Side-chain preferences of a nanobody modelled against a DUF503 protein

A tryptophan on a strand, the largest side chain in the site, was the most distinctive residue on this surface of the target, a DUF503 domain-containing protein from Bacillota. The site also took in the acidic end of a helix and two proline-containing loops. All structures and outcomes described here were predicted by computer, and none was tested experimentally.

Target sequence: MFIRAIAIDIHIPGARTLKDKRQVLQSIIVRLRRLNLSVAEVGYQDQWQRAALGVAMVGADLGLLEQLQAQILRLIEESYPVEIAHWEIRDYE

Starting nanobody sequence: QVQLVESGGGLVQAGGSLRLSCAASGFTISSVKPHWYRQAPGKEREWVAAIARSGSMTHYADSVKGRFTISRDNAKNTVYLQMNSLKPEDTAVYYCNVRLKQGTTHSDAYWGQGTQVTVSA

Predicted complex (target, then binder):
Amino acid sequence: MFIRAIAIDIHIPGARTLKDKRQVLQSIIVRLRRLNLSVAEVGYQDQWQRAALGVAMVGADLGLLEQLQAQILRLIEESYPVEIAHWEIRDYE
Amino acid sequence: QVQLVESGGGLVQAGGSLRLSCAASGFTISSVKPHWYRQAPGKEREWVAAIARSGSMTHYADSVKGRFTISRDNAKNTVYLQMNSLKPEDTAVYYCNVRLKQGTTHSDAYWGQGTQVTVSA
């Protein structure tokens, strides 16, 4: 059994308020939860142009978790006016 | 060598139009998500527009929505910003920006040197 946690450092250059940021993040969070992922905002809560999203996933095959991670990053980059500068990965068995 | 070169700026009267170009070299523009930013003297840099990697979606700052259009030409490896109904408030240096993946866990930002747009009353 494999568990992968990822922390995604997201920049939202068009956000002018915390409300603008929260609207973008809530849309992302809802879409990721529909993929049966555990998702939360885990950093930069007081900054209106930056966020950290934590995502956790479980599977029997690490290769499938890598594919799901790629899908998550692509969904965020393609559908939203955001930038992903960095992400951190932690794996557990 | 990764390079971005903006062009097409100049002096224009209010209500006029300009088309900015951002020519890319050292990478394929269809592999990235281009952004336009602008910076007026004494102000912080402001995001203007973005186009998705696939080209399927575009996004704009509220201050330019309906007047500016971001596009790209993959064959010419170039991103454009069509600016219509220009206002004096649009006066700024305009920059294009991309991020390229570096390894497995991060990306680095690349910027052009910018092109000056001046809108007179």
């Amino acid at each position: 059994m494999f568990i992968r946690a990822i922390a995604i450092d997201i920049h939202i250059p068009g956000a002018r308020t915390l409300k603008d940021k929260r609207q973008v993040l809530q849309s992302i969070i809802v879409r990721l939860r529909r993929l049966n992922l555990s998702v939360a905002e885990v950093g930069y809560q007081d900054q209106w142009q930056r966020a950290a999203l934590g995502v956790a996933m479980v599977g029997a095959d690490l290769g499938l978790l890598e594919q799901l991670q790629a899908q998550i990053l692509r969904l965020i980059e393609e559908s939203y006016p955001v930038e992903i500068a960095h992400w951190e990965i932690r794996d557990y068995e | 060598q990764v390079q971005l070169v903006e062009s097409g700026g100049g002096l224009v009267q209010a209500g006029g139009s300009l088309r900015l170009s951002c020519a890319a070299s050292g990478f394929t523009i269809s592999s990235v998500k281009p952004h336009w930013y602008r910076q007026a003297p004494g102000k912080e840099r402001e995001w203007v527009a973005a186009i998705a990697r696939s080209g399927s979606m575009t996004h704009y700052a509220d201050s330019v929505k309906g007047r500016f259009t971001i596009s790209r030409d993959n064959a010419k490896n170039t991103v454009y910003l069509q600016m219509n109904s220009l206002k004096p408030e649009d006066t700024a240096v305009y920059y294009c920006n991309v991020r390229l993946k570096q390894g497995t866990t991060h990306s680095d930002a690349y910027w052009g040197q910018g092109t000056q747009v001046t809108v007179s009353a």

With residues numbered sequentially along each chain, the tryptophan was target Trp87. The binder's CDR3 loop ran along its strand, CDR2 met the helix at target Glu78, CDR1 reached target Glu83, and the framework covered target Pro13. Each trial mutated the template, meaning the best binder so far, and was compared with it.

The first trial, His106→Trp in CDR3, was a probable wash for predicted binding. The histidine had only grazed target Ala85, His86 and Trp87, whereas the larger indole rested against Ala85 and His86. Other contacts shifted, with binder Arg99 leaving target Ala85 and binder Thr104 trading its backbone hydrogen bond to target Trp87 for packing. Gains and losses may have cancelled, and the template was unchanged.

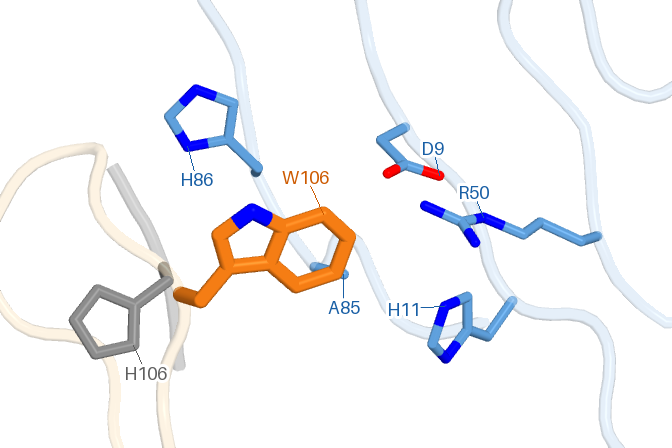
His106→Trp near target His11, Ala85 and His86, with the old binder laid onto the new pose, the old side chain gray, the new one orange and target residues blue. Each close-up shows one of several predicted models, with close polar atoms joined by dashes; a bond that most other predictions lack is treated as absent in the text.

When the binder took on Arg53→Leu in CDR2 and Thr105→Ser in CDR3, its engagement with the target was predicted to be impaired. Both positions kept their backbone hydrogen bonds, the first to target Glu78 and the second to target His86 and Trp87. Leucine even removed a positive charge from beside target Arg74. The contacts therefore did not explain the decline, and neither mutation could be singled out. Both were dropped.

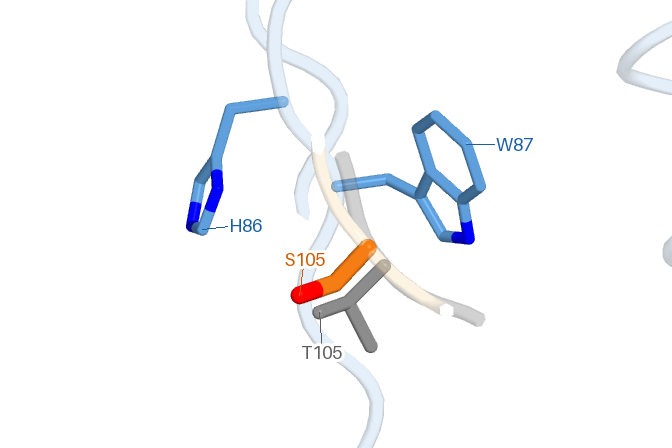
Thr105→Ser beside target His86 and Trp87.

With Ser56→Arg applied in CDR2, modelled binding was maintained. The serine had brushed target Glu78, but the arginine found no steady partner despite its complementary charge. Binder Arg53 also lost its backbone hydrogen bond to Glu78, and binder Met57 came away from target Ser79. Placing a positive residue near an acid was not enough to form a salt bridge, and serine stayed.

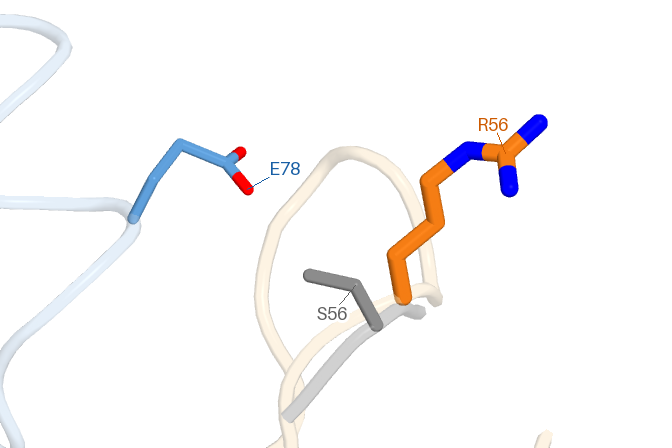
Ser56→Arg shown with target Glu78.

Thr104→Ile in CDR3 probably made no difference to predicted binding. Both residues hydrogen-bonded to target Trp87 through their backbone, which may be why replacing a polar side chain with a hydrophobic one mattered little. The template kept threonine.

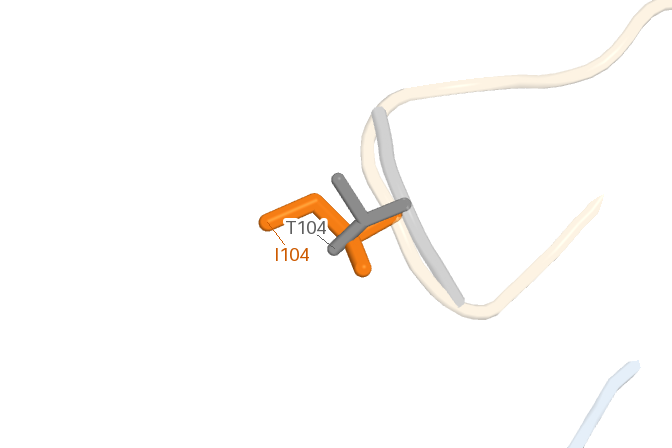
Thr104→Ile, with no target residue close enough to be drawn.

When CDR3 took on Ser107→Phe, engagement was expected to be preserved. The ring lay against target Trp87 and the main-chain pairing with target Ala85 survived, but the serine's hydrogen bond to the backbone of target Ile84 disappeared. Binder Thr104 and Thr105 also gave up backbone hydrogen bonds, although Thr105 gained packing with Trp87. New nonpolar contact apparently just offset the lost polar bonds, and the mutation was not retained.

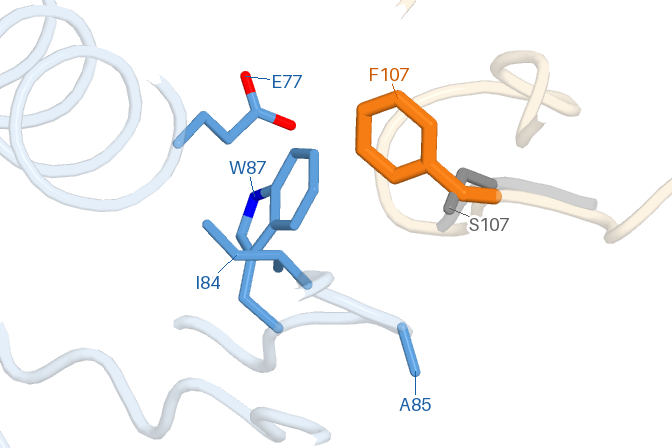
Ser107→Phe among target Glu77, Ile84, Ala85 and Trp87.

With Thr105→Phe applied in CDR3, computed binding held at about the same level. The backbone hydrogen bonds to target His86 and Trp87 persisted, and the ring added contact with target Trp87 and Ile89. The extra hydrophobic surface brought no clear benefit, suggesting that the position had room for bulk without needing it. Threonine remained.

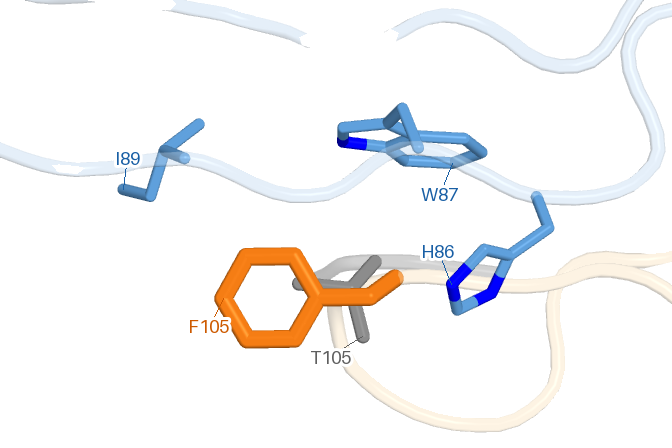
Thr105→Phe beside target His86, Trp87 and Ile89.

Ala52→Tyr with Ser54→Asn, both in CDR2, amounted to a large predicted impairment. In the template, the alanine sat against target Glu78 while the serine hydrogen-bonded to it through both backbone and hydroxyl. The variant could not be placed reliably on the target, so its contacts were unknown. Crowding by tyrosine or loss of the hydroxyl could have been responsible, and the pair was rejected.

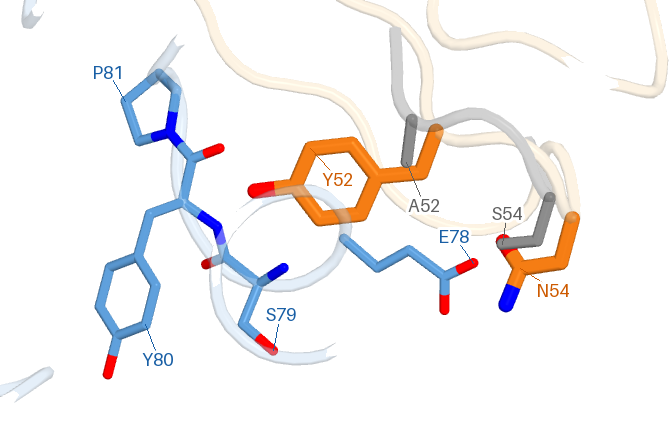
Ala52→Tyr and Ser54→Asn with target Glu78, Ser79, Tyr80 and Pro81.

When the binder took on Ser54→Trp in CDR2 and His106→Gly in CDR3, its modelled engagement was impaired. Tryptophan leaned on target Arg74 and Glu78 but lacked the serine's hydrogen bonds to Glu78. Glycine, like the histidine before it, made only glancing contact with the target strand. The lost bonds were a plausible cause, though glycine could also have loosened CDR3. Neither mutation was kept.

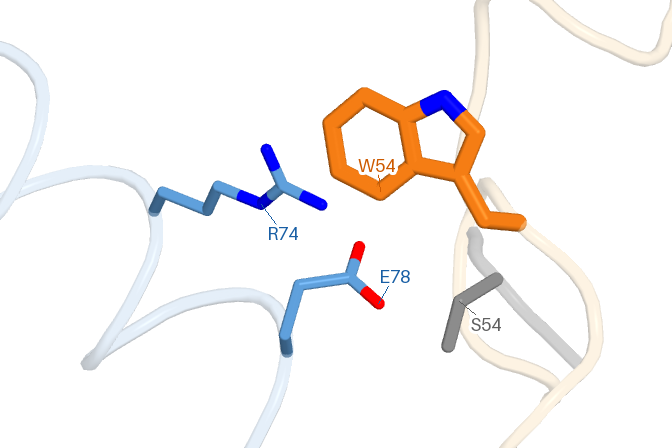
Ser54→Trp beside target Arg74 and Glu78.

With Ser54→Lys applied alone, predicted binding was greatly reduced. Lysine might in principle have paired with target Glu78, yet no dependable binding arrangement emerged. The glutamate seemed to favor the short-range hydrogen bonds of serine over an opposite charge on a long, flexible chain, and serine was retained.

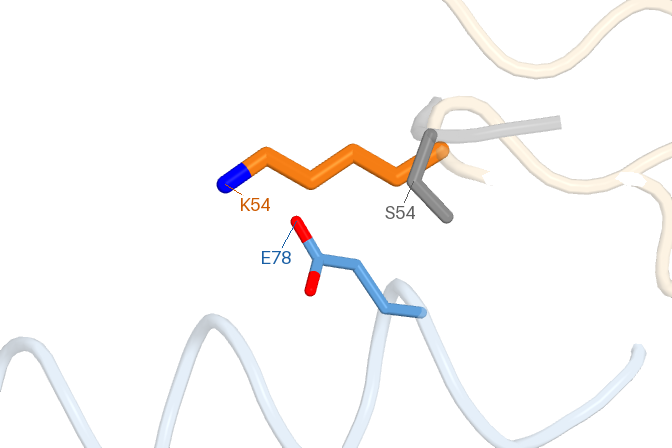
Ser54→Lys shown with target Glu78.

His106→Ser in CDR3 was predicted to be a wash. Serine skimmed target Ala85, His86 and Trp87 much as histidine had, while binder Thr105 gained packing against Trp87. Since a larger and a smaller residue had each proved neutral alone, this side chain appeared to contribute little. The starting design was still the template.

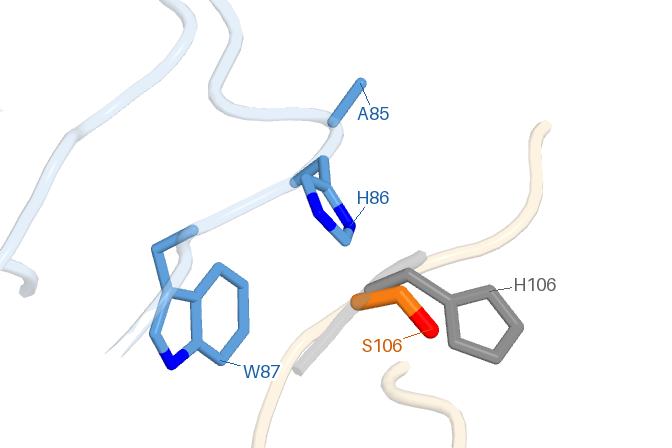
His106→Ser near target Ala85, His86 and Trp87.

When CDR2 took on Met57→Asn, engagement was predicted to be enhanced. Methionine had rested on target Ser79, whereas the shorter amide hydrogen-bonded to the backbone of target Glu78. Backbone carbonyls at the end of a helix often lack partners, so a donor probably suited this spot. Binder His106 also settled against target His86, and binder Arg53 no longer lay near the like charge of target Arg74. This variant became the template.

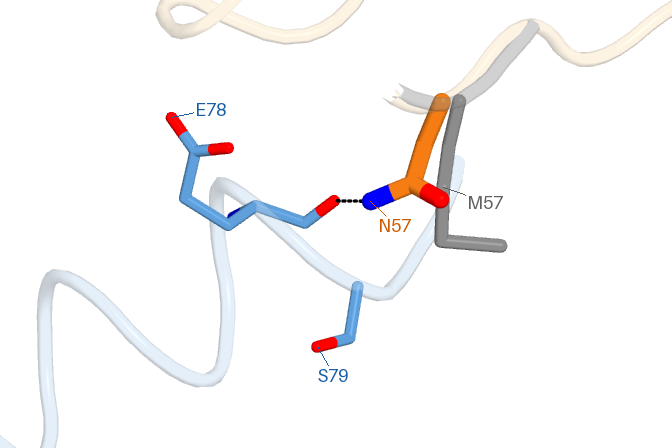
Met57→Asn beside target Glu78 and Ser79.

With Thr104→Pro applied to the new template, modelled binding was maintained. Proline, which has no backbone amide hydrogen, lost the hydrogen bond to target Trp87 and scarcely reached that residue. Gains elsewhere may have compensated, including packing of binder Lys33 on target Glu77 and of binder Thr105 on Trp87. The template did not change.

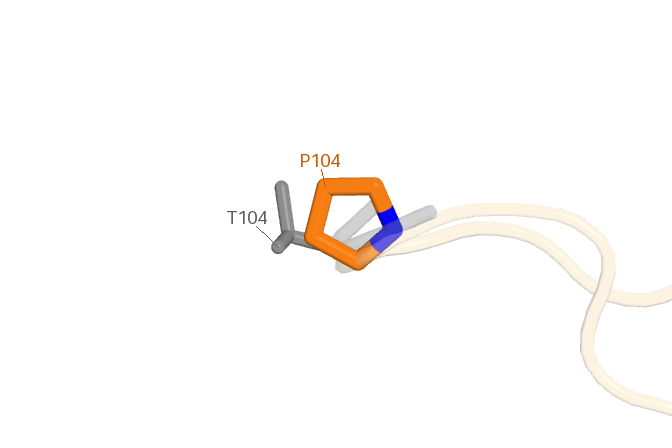
Thr104→Pro, with no target residue near enough to appear.

His59→Ile in CDR2 was a severe predicted impairment. The histidine had lain against target Tyr80 and Pro81 in the loop after the helix, and with isoleucine the binder's position became uncertain. A flat, polar ring presumably fitted that surface better than a branched aliphatic group, so histidine stayed.

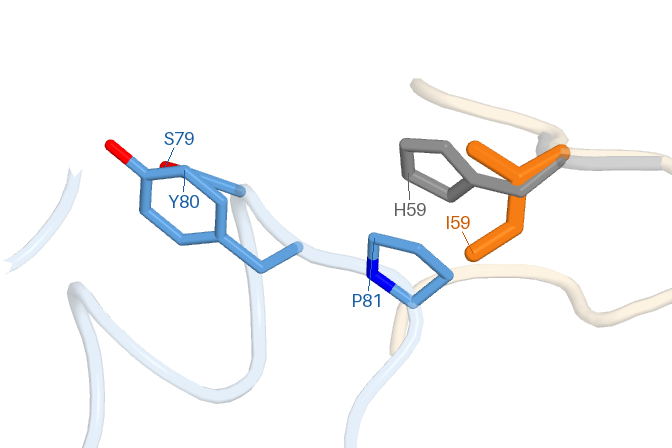
His59→Ile near target Ser79, Tyr80 and Pro81, with the variant laid onto the earlier design's pose.

When CDR2 took on Ser54→Gly, computed engagement was sharply impaired. The hydrogen bonds to target Glu78 vanished, leaving only a faint contact. Glycine could not have caused crowding, so size alone did not account for the results at this position. Every replacement tried had been part of a poorer design, which pointed to the serine's hydrogen bonding as the important feature. The mutation was discarded.

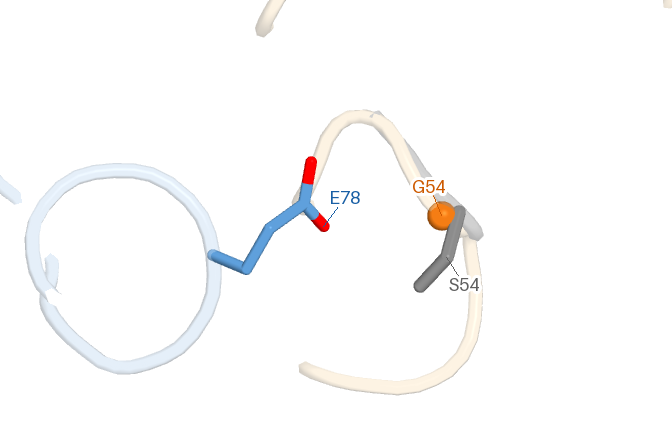
Ser54→Gly shown with target Glu78.

With Ser107→Arg applied in CDR3, predicted binding was enhanced. Arginine gave up the serine's hydrogen bond to the backbone of target Ile84 but kept the main-chain pairing with target Ala85, lay along target Trp87 and formed a salt bridge with target Glu77. Binder Thr105 also gained contact with Trp87. Phenylalanine had reached the same tryptophan without benefit on an earlier template, so the charge pair was the likely advantage. Arg107 joined Asn57 in the template.

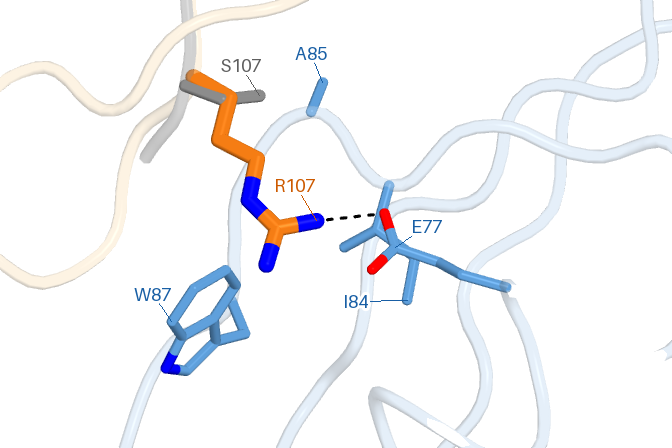
Ser107→Arg among target Glu77, Ile84, Ala85 and Trp87.

Ser31→Thr in CDR1 was a probable wash in the predictions. Neither residue made lasting contact with the target, so the added methyl group presumably had nothing to engage. A salt bridge appeared between binder Arg53 and target Glu77 without a clear overall gain, and the mutation was set aside.

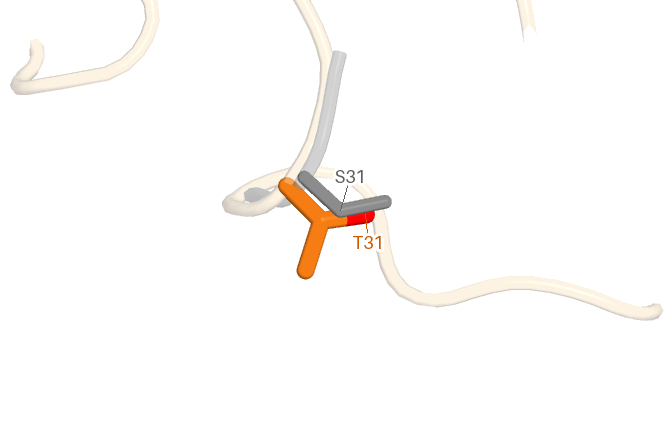
Ser31→Thr, with no target residue within drawing distance.

When the binder took on His35→Met in CDR1 and Thr104→Pro in CDR3, its engagement was expected to be enhanced. Histidine had both hydrogen-bonded to and pressed against target Glu83. Methionine lost that bond but kept the packing and extended it to target Pro13, a nonpolar ring suited to a flexible hydrophobic partner. Binder position 104 hardly touched target Trp87 before or after. Proline alone had been neutral on an earlier template, making methionine the likelier contributor, although it was never tested separately. Both mutations were carried forward.

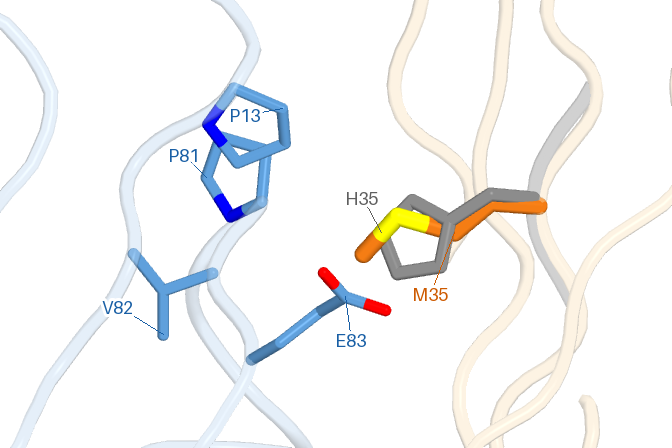
His35→Met with target Pro13, Pro81, Val82 and Glu83.

With Met35→Arg in CDR1 and His59→Asn in CDR2 applied, modelled binding was greatly reduced. Arginine formed a salt bridge with target Glu83 and a hydrogen bond to the backbone of target Val82, but it left target Pro13, and binder Arg99 lost its packing on Glu83. Asparagine still touched target Pro81 but lacked the histidine's contact with target Tyr80 and its hydrogen bond, present in this template, to the backbone of target Ser79. The new polar bonds apparently did not repay these losses. Neither mutation could be blamed alone, and both were rejected.

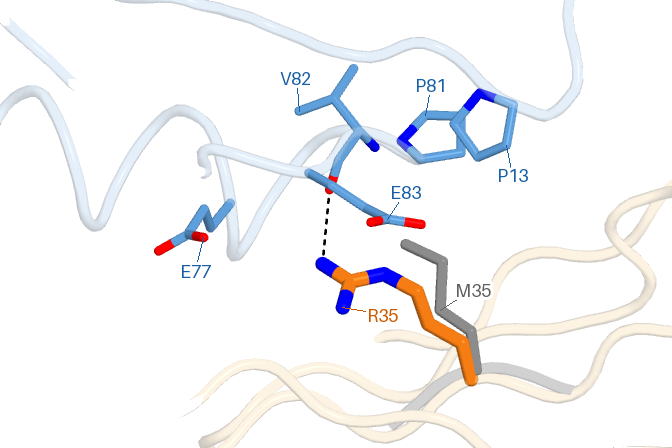
Met35→Arg with target Pro13, Glu77, Pro81, Val82 and Glu83.

The best design overall carried His35→Met, Met57→Asn, Thr104→Pro and Ser107→Arg. It was predicted to be far better than the starting nanobody, and its interface was modelled with confidence.

Final nanobody sequence: QVQLVESGGGLVQAGGSLRLSCAASGFTISSVKPMWYRQAPGKEREWVAAIARSGSNTHYADSVKGRFTISRDNAKNTVYLQMNSLKPEDTAVYYCNVRLKQGPTHRDAYWGQGTQVTVSA

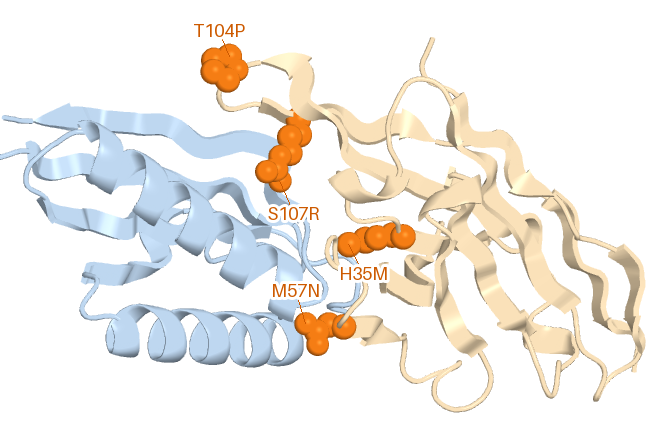
The whole final complex, with the target pale blue, the binder pale orange and the side chains that differ from the start as orange spheres.

At the target's helix end, the predictions favored compact hydrogen-bonding residues, with binder Ser54 and Asn57 holding target Glu78 and the small binder Ala52 fitted against it. Binder Lys33, never varied, bonded to the backbone of target Glu77, Tyr80 and Val82. Over the loops, they favored a flat, polar ring at binder position 59 against target Tyr80 and Pro81, and probably a flexible nonpolar residue at position 35 between target Pro13 and Glu83. Binder Tyr37 and Trp47 also covered Pro13, while binder Glu46 and Arg99 formed salt bridges with target Arg16 and Glu83, respectively, though none of these was mutated.

Along the strand, the favored design paired its CDR3 backbone with target Ala85 and Trp87 and used a long, positive side chain at binder position 107 to reach both Trp87 and target Glu77. Binder positions 31, 56, 104, 105 and 106 tolerated the single mutations tried, but added bulk there brought no clear gain. The predictions argued against replacing binder Ser54 or His59, and against assuming that a positive charge would help simply because a target glutamate lay nearby.